User: What chemical problem does this site pose? The target is an archaeal plasmid stabilization system protein, and the binder is an antibody Fv.

Target sequence: MGRYSVLISKKADKFLSSKIDKKIKRKILDEILDLEDFPFLALSHDMAKIKGRDNYYRFRIGSVRIIFRIEKSDRKIFIEKIDLRGSAYK

Starting Fv: VH: QVQLQQSGPDVVRPGVSVKISCKGSGYTLSNQGMHWVKQSHAKSLEWIGVILKYNGETKYNQKFKGKAAITVDKSSSTAYLELARLTSEDSAIYYCASVSKSEKRGYWGQGTSVTVSS VL: DIVLTQSPATLSVTPGDSVSLSCRASQTIDDDAHWYQQKSHESPRLLIKYVNQKLSGIPSRFSGSGSGTDFTLSINSVETEDFGMYFCQQIDGDGATFGAGTKLELK

Modelled complex:
Amino acid sequence: MGRYSVLISKKADKFLSSKIDKKIKRKILDEILDLEDFPFLALSHDMAKIKGRDNYYRFRIGSVRIIFRIEKSDRKIFIEKIDLRGSAYK
Amino acid sequence: QVQLQQSGPDVVRPGVSVKISCKGSGYTLSNQGMHWVKQSHAKSLEWIGVILKYNGETKYNQKFKGKAAITVDKSSSTAYLELARLTSEDSAIYYCASVSKSEKRGYWGQGTSVTVSS
Amino acid sequence: DIVLTQSPATLSVTPGDSVSLSCRASQTIDDDAHWYQQKSHESPRLLIKYVNQKLSGIPSRFSGSGSGTDFTLSINSVETEDFGMYFCQQIDGDGATFGAGTKLELK
């Protein structure tokens, strides 16, 4: 049982439904599930608060960037955006 | 089942470095990250840093920047903590720790005692 | 920087006593307070996550409470196996912070 329910936005779902490699998609979904026990299971992730945006976070899985926000009162985490950053992250 | 086995105790002279190992069993170590924690003589615990999942980058407590270096050898599932320019204040027990996703709790090594003596 | 202040530093009790261990944060940490036990010659062991969520296998005599800046670990009817150090912990995206600990010892 996790601390938060994790929900995926339409924008993020479109990214996951695109022509991305199935291994990468599986990894993204597995790591998003760690957010159910935020911050405990997320402690080993490359993660940072977004400056100037309360309750928004960015975390990276290789060249993949994920933006999420936390709604503490509802005990929900929303995956707002997933994108690929180019070779600047590699 | 995941287990973390650390290298044995070290007694060293001031000014040298020491490298502590933490070997994981269960073969998931390279994708779980590894934390290091210092426990001083006064029993207090201080988080030193972590080698992160997937990208192998490290984060450090500001206090330990320049003192500690965390590395991993994925082929042997072994993490390392190197401590530089040792002083008596570095005498402590050093723990490695990782997080179990299935049990939603941490696994800790048995600790490695480092004693810095003249 | 968040500082966790634990009090008292030492509790000397006899088995059967009930005790409360305090952890105060320098600023609000909401419910992000966790408790560890460390018995003599052992590694730390997580007892409670997020103020009051006991992990499986933790005896019913342990409980946690609090919110914001003030948190308490309670042990009802201390047993001899409970002697040792107790640490509170706060976690954020930049790492973990521990309190200095409370030693629970035989009177």

Reply: The binder must cover a hydrophobic patch, Pro39, Phe40, Leu41 and Leu43, while accommodating nearby acids such as Asp34 and Asp37 and bases such as Arg3. Every structure and binding effect here is computed rather than measured. H: and L: mark the binder's heavy and light chains, target residues have no prefix, and numbering is sequential along each chain.

User: Taking the starting design as the baseline, does H:H35N help or hurt?

Reply: It is predicted to hurt. H:His35 rests against Leu43 and hydrogen-bonds to Ser44. Asparagine contacts Phe40 instead, apparently unable to supply both the ring's packing and its hydrogen bond.

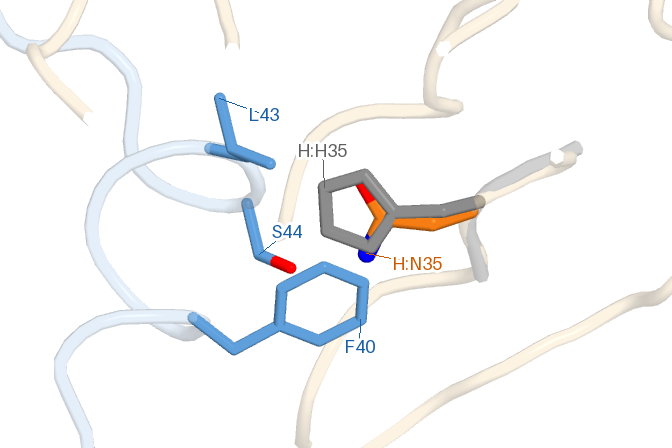
H:H35N near Phe40, Leu43 and Ser44, with the old side chain gray, the new one orange and target residues blue. Throughout, dashed lines are the polar contacts of just the one model drawn; only those that persist from model to model count as bonds in the text.

User: Would L:D32N be considered an affinity-maturing change?

Reply: Yes, it matures predicted affinity and becomes the baseline. In CDR-L1, aspartate lies against Pro39, which asparagine only grazes. Removing a charge beside the hydrophobic patch may be the benefit. Elsewhere, L:His34 gains contact with Phe40, and H:Lys104 pairs with Glu36.

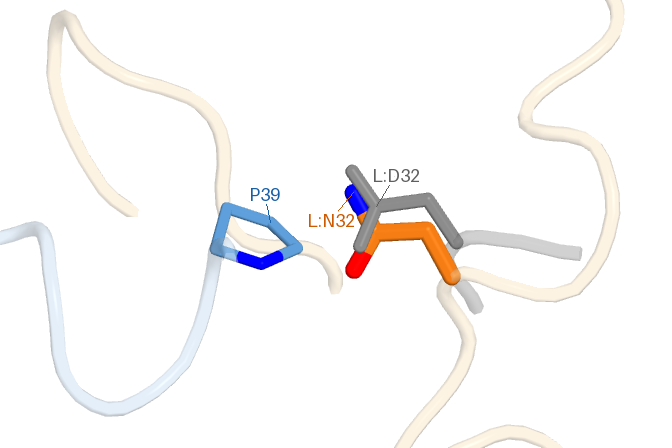
L:D32N beside Pro39.

User: Might the L:N32Q variant be expected to bind more poorly?

Reply: Yes, poorer binding is expected. The longer amide restores packing on Pro39, but those new L:His34 and H:Lys104 contacts disappear. Neutrality alone seems insufficient, and length probably matters too.

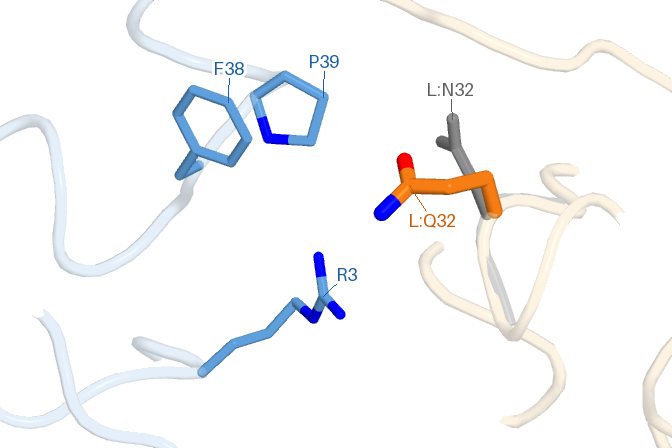
L:N32Q with Arg3, Phe38 and Pro39.

User: Classify H:K101N as affinity-enhancing, affinity-reducing or neutral.

Reply: Affinity-reducing, by prediction. In CDR-H3, H:Lys101 forms salt bridges with Glu31 and Asp34 and hydrogen-bonds to the Asp30 backbone. Asparagine keeps only Asp34, through packing and a hydrogen bond. This acidic helix appears to favor a long, positive side chain.

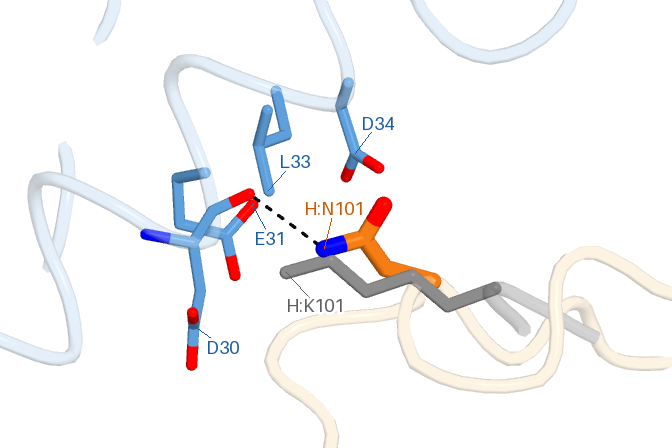
H:K101N with Asp30, Glu31, Leu33 and Asp34.

User: Does L:K49R help or hurt?

Reply: It hurts in the prediction. At this framework position, both residues pair with Asp37 and lie against Phe40, so their own contacts don't explain the result. Neighboring L:Tyr50 loses a hydrogen bond to Asp37, perhaps disturbed by the bulkier arginine.

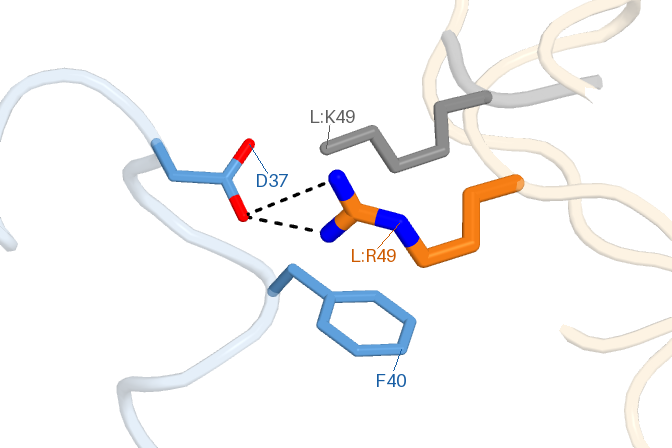
L:K49R with Asp37 and Phe40.

User: Would H:L52K+L:Y50W count as affinity-maturing?

Reply: No, it erodes predicted affinity severely. In CDR-H2, H:Leu52 normally covers Ser44, His45 and Asp46. In CDR-L2, L:Tyr50 contacts Arg3 and the Asp37 to Phe40 stretch, with several hydrogen bonds. The variant has no reliably modelled binding mode, so its contacts are unknown, and neither substitution can be singled out.

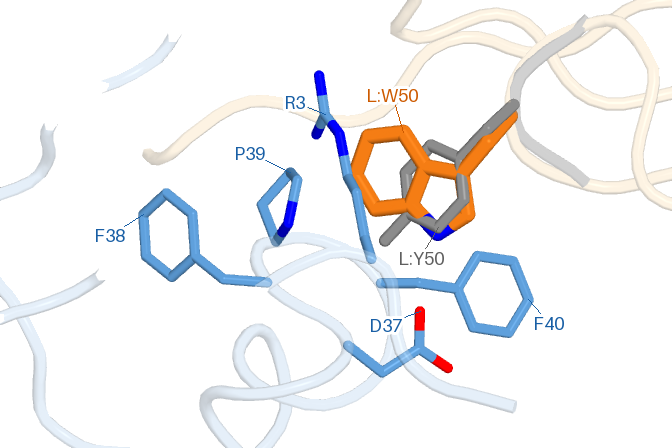
L:Y50W, with the variant laid onto the earlier design's pose, near Arg3 and Asp37 to Phe40.

User: Might L:Y50Q bind more poorly?

Reply: Yes, weaker binding is expected. Glutamine keeps hydrogen bonds to the Asp37 and Phe38 backbones and still meets Phe40. It loses tyrosine's packing on Arg3, Asp37 and Pro39, along with its bonds to the Asp37 side chain and Phe40 backbone. A flexible amide seems only a partial replacement for a hydroxyl-bearing ring.

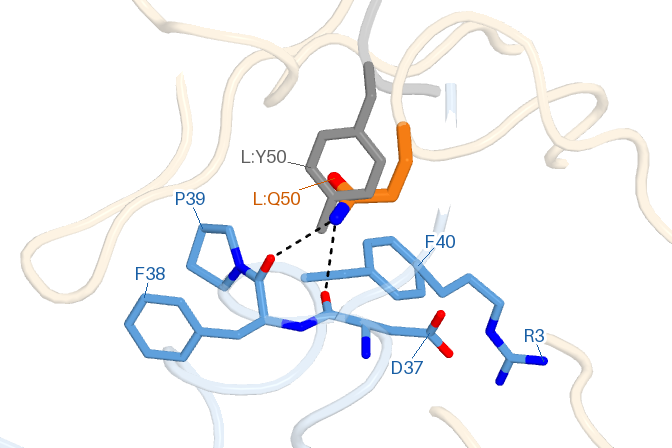
L:Y50Q with Arg3 and Asp37 to Phe40.

User: How would you classify L:Y50V?

Reply: As affinity-reducing in the model. Valine merely brushes Asp37 and Phe40 and makes none of tyrosine's hydrogen bonds. As with glutamine, the nearby salt bridge from L:Asp31 to Arg3 also goes. Hydrophobicity without reach or a polar tip appears inadequate.

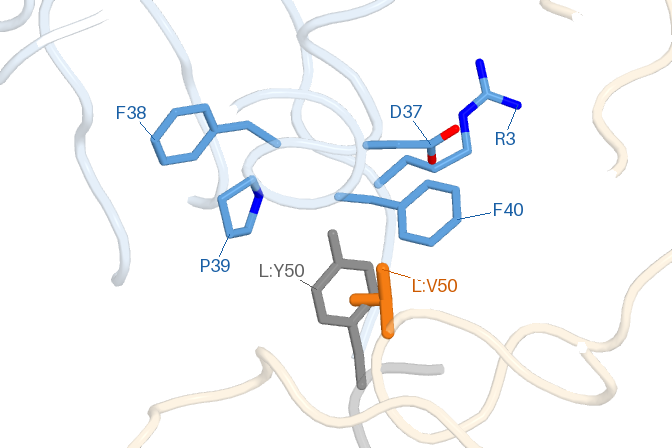
L:Y50V with Arg3 and Asp37 to Phe40.

User: Does H:V99F help or hurt?

Reply: It is predicted to help, and it joins L:D32N in the baseline. This CDR-H3 position trades valine's contact with Leu41 for phenylalanine against Phe40, plausibly a better fit between two aromatic rings. The gain comes despite losing the salt bridges from H:Lys101 to Glu31 and from H:Lys104 to Glu36.

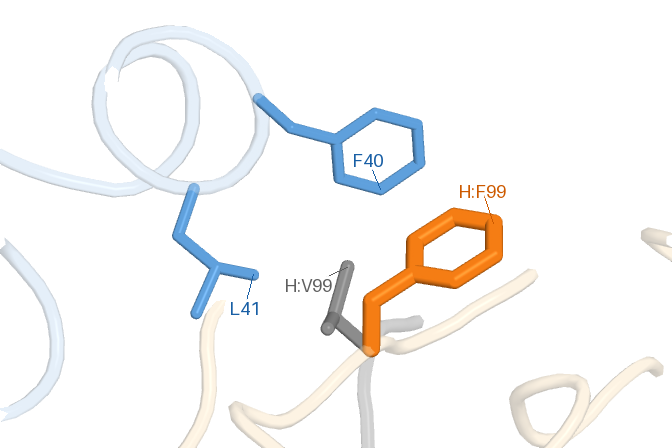
H:V99F with Phe40 and Leu41.

User: Would L:H34W be an affinity-maturing change?

Reply: No, predicted affinity falls sharply. Histidine and tryptophan both contact Phe40 from CDR-L1, but H:Lys59 loses its hydrogen bonds to the Leu43 and His45 backbones, and H:Lys101 leaves Leu33. The larger ring may crowd the site and shift the heavy chain's fit.

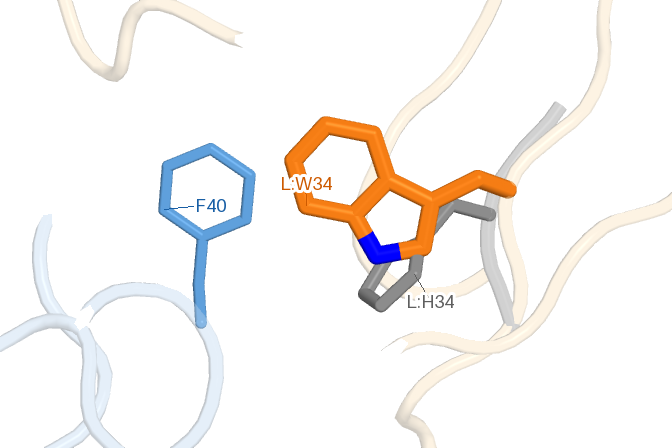
L:H34W beside Phe40.

User: Might H:H35V be expected to bind more poorly?

Reply: Yes, poorer binding is expected. Valine scarcely reaches Leu43, and its side chain cannot hydrogen-bond to Ser44. Both replacements tried here give up histidine's two roles, which suggests that their combination matters.

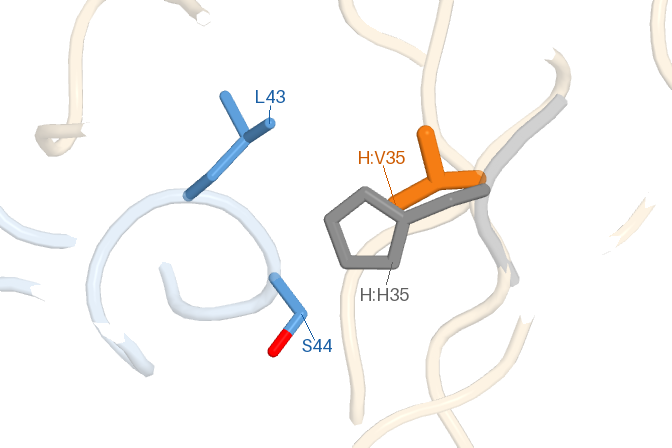
H:H35V with Leu43 and Ser44.

User: Classify H:K101R+L:G93V.

Reply: Affinity-enhancing, as computed, and both substitutions enter the baseline. H:Lys101 has by now settled against Leu33 and Glu36. Arginine instead forms salt bridges with Asp30 and Asp34, bonds to the Asp30 backbone, and lies along Leu33 and Leu41. In CDR-L3, glycine only skims Pro39, Ala42 and Leu43, whereas valine meets Phe38 and Tyr57. Broader charge pairing and added hydrophobic cover are both plausible causes, but the trial cannot separate them.

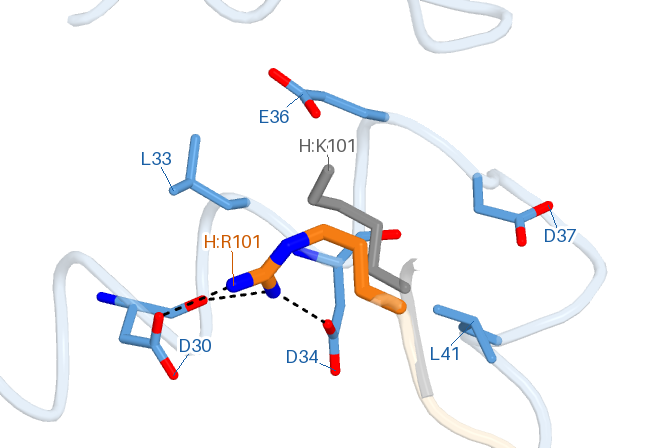
H:K101R with Asp30, Leu33, Asp34, Glu36, Asp37 and Leu41.

User: Does L:D94G help or hurt?

Reply: Neither, according to the prediction, so the baseline stays. Aspartate and glycine both make only glancing contact with Leu43, suggesting that this CDR-L3 side chain contributes little.

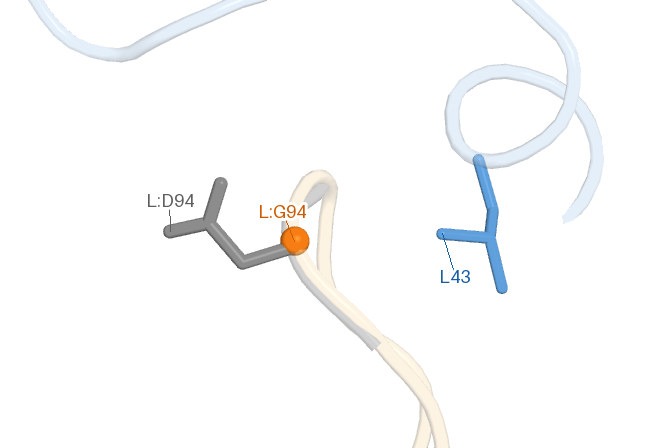
L:D94G near Leu43.

User: Would H:L52N+H:G106V be considered affinity-maturing?

Reply: No, it erodes predicted affinity. Asparagine exchanges leucine's packing across Ser44, His45 and Asp46 for a hydrogen bond to the Ser44 backbone, and adjacent H:Lys53 loses its hold on Asp34 and Ser44. Valine reaches Phe40, where glycine has no stable contact. The lost packing may outweigh that addition, though neither substitution is tested alone.

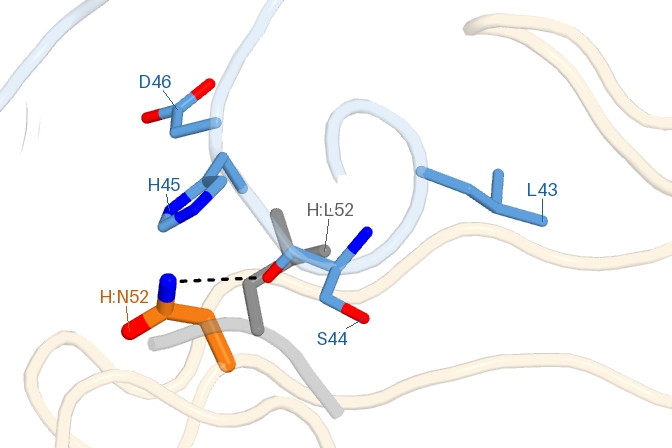
H:L52N with Leu43, Ser44, His45 and Asp46.

User: Might L:D30Q+L:Y50R bind more poorly?

Reply: Yes, it is expected to. Glutamine still touches Lys72 but forfeits L:Asp30's salt bridge. Arginine pairs with Asp37 and bonds to the Gly2 backbone, yet it abandons tyrosine's backbone hydrogen bonds and approaches the like-charged Arg75. H:Lys53 again loses Asp34 and Ser44. Either substitution could be responsible, although the result fits the other losses of L:Tyr50.

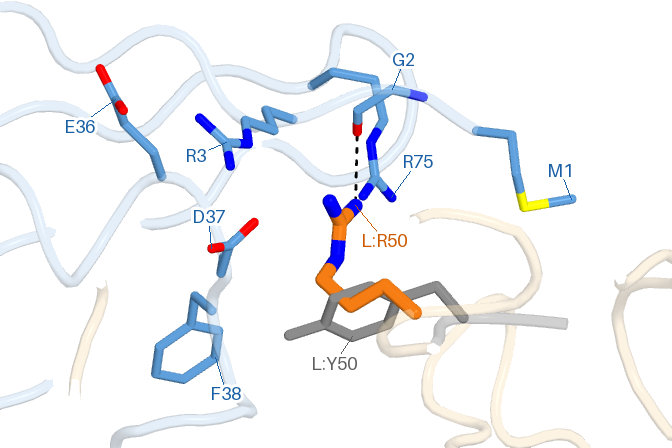
L:Y50R with Met1, Gly2, Arg3, Glu36, Asp37, Phe38 and Arg75.

User: Which design comes out best overall?

Reply: The one carrying H:V99F+H:K101R+L:D32N+L:G93V. It is predicted to bind far better than the start, with a confidently modelled interface.

Final Fv: VH: QVQLQQSGPDVVRPGVSVKISCKGSGYTLSNQGMHWVKQSHAKSLEWIGVILKYNGETKYNQKFKGKAAITVDKSSSTAYLELARLTSEDSAIYYCASFSRSEKRGYWGQGTSVTVSS VL: DIVLTQSPATLSVTPGDSVSLSCRASQTIDDNAHWYQQKSHESPRLLIKYVNQKLSGIPSRFSGSGSGTDFTLSINSVETEDFGMYFCQQIDVDGATFGAGTKLELK

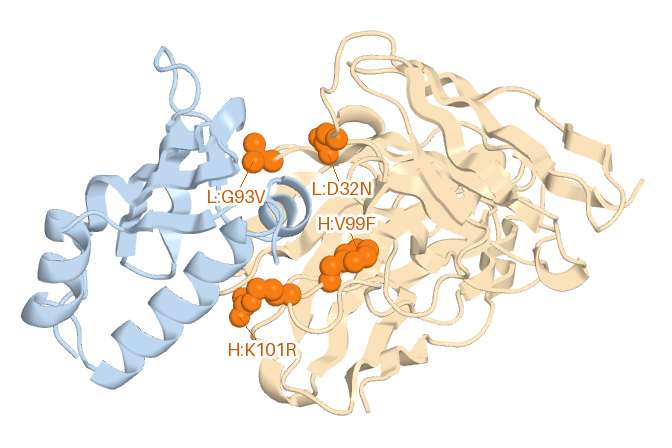
The final complex, with the target pale blue, the binder pale orange and side chains that differ from the start as orange spheres.

User: What does this target want from a binder?

Reply: The predictions favor close, uncrowded cover of the hydrophobic patch: phenylalanine at H:99 and histidine at L:34 against Phe40, and a short neutral amide at L:32 beside Pro39. They also favor rings that both pack and hydrogen-bond, namely L:Tyr50 along Asp37 to Phe40 and H:His35 at Leu43 and Ser44.

Around that core, they favor a long, positive side chain at H:101 facing the acidic helix. Arginine there and valine at L:93 are supported only as a pair. The best model also keeps H:Leu52 over Ser44 to Asp46, lysines at H:53 and L:49 paired with target acids, and aspartates at L:30 and L:31 paired with target bases.

The predictions argue against replacing L:Tyr50 or H:His35, putting a short neutral residue at H:101, or enlarging L:His34, L:Asn32 or L:Lys49, even when the larger side chain keeps the same contacts.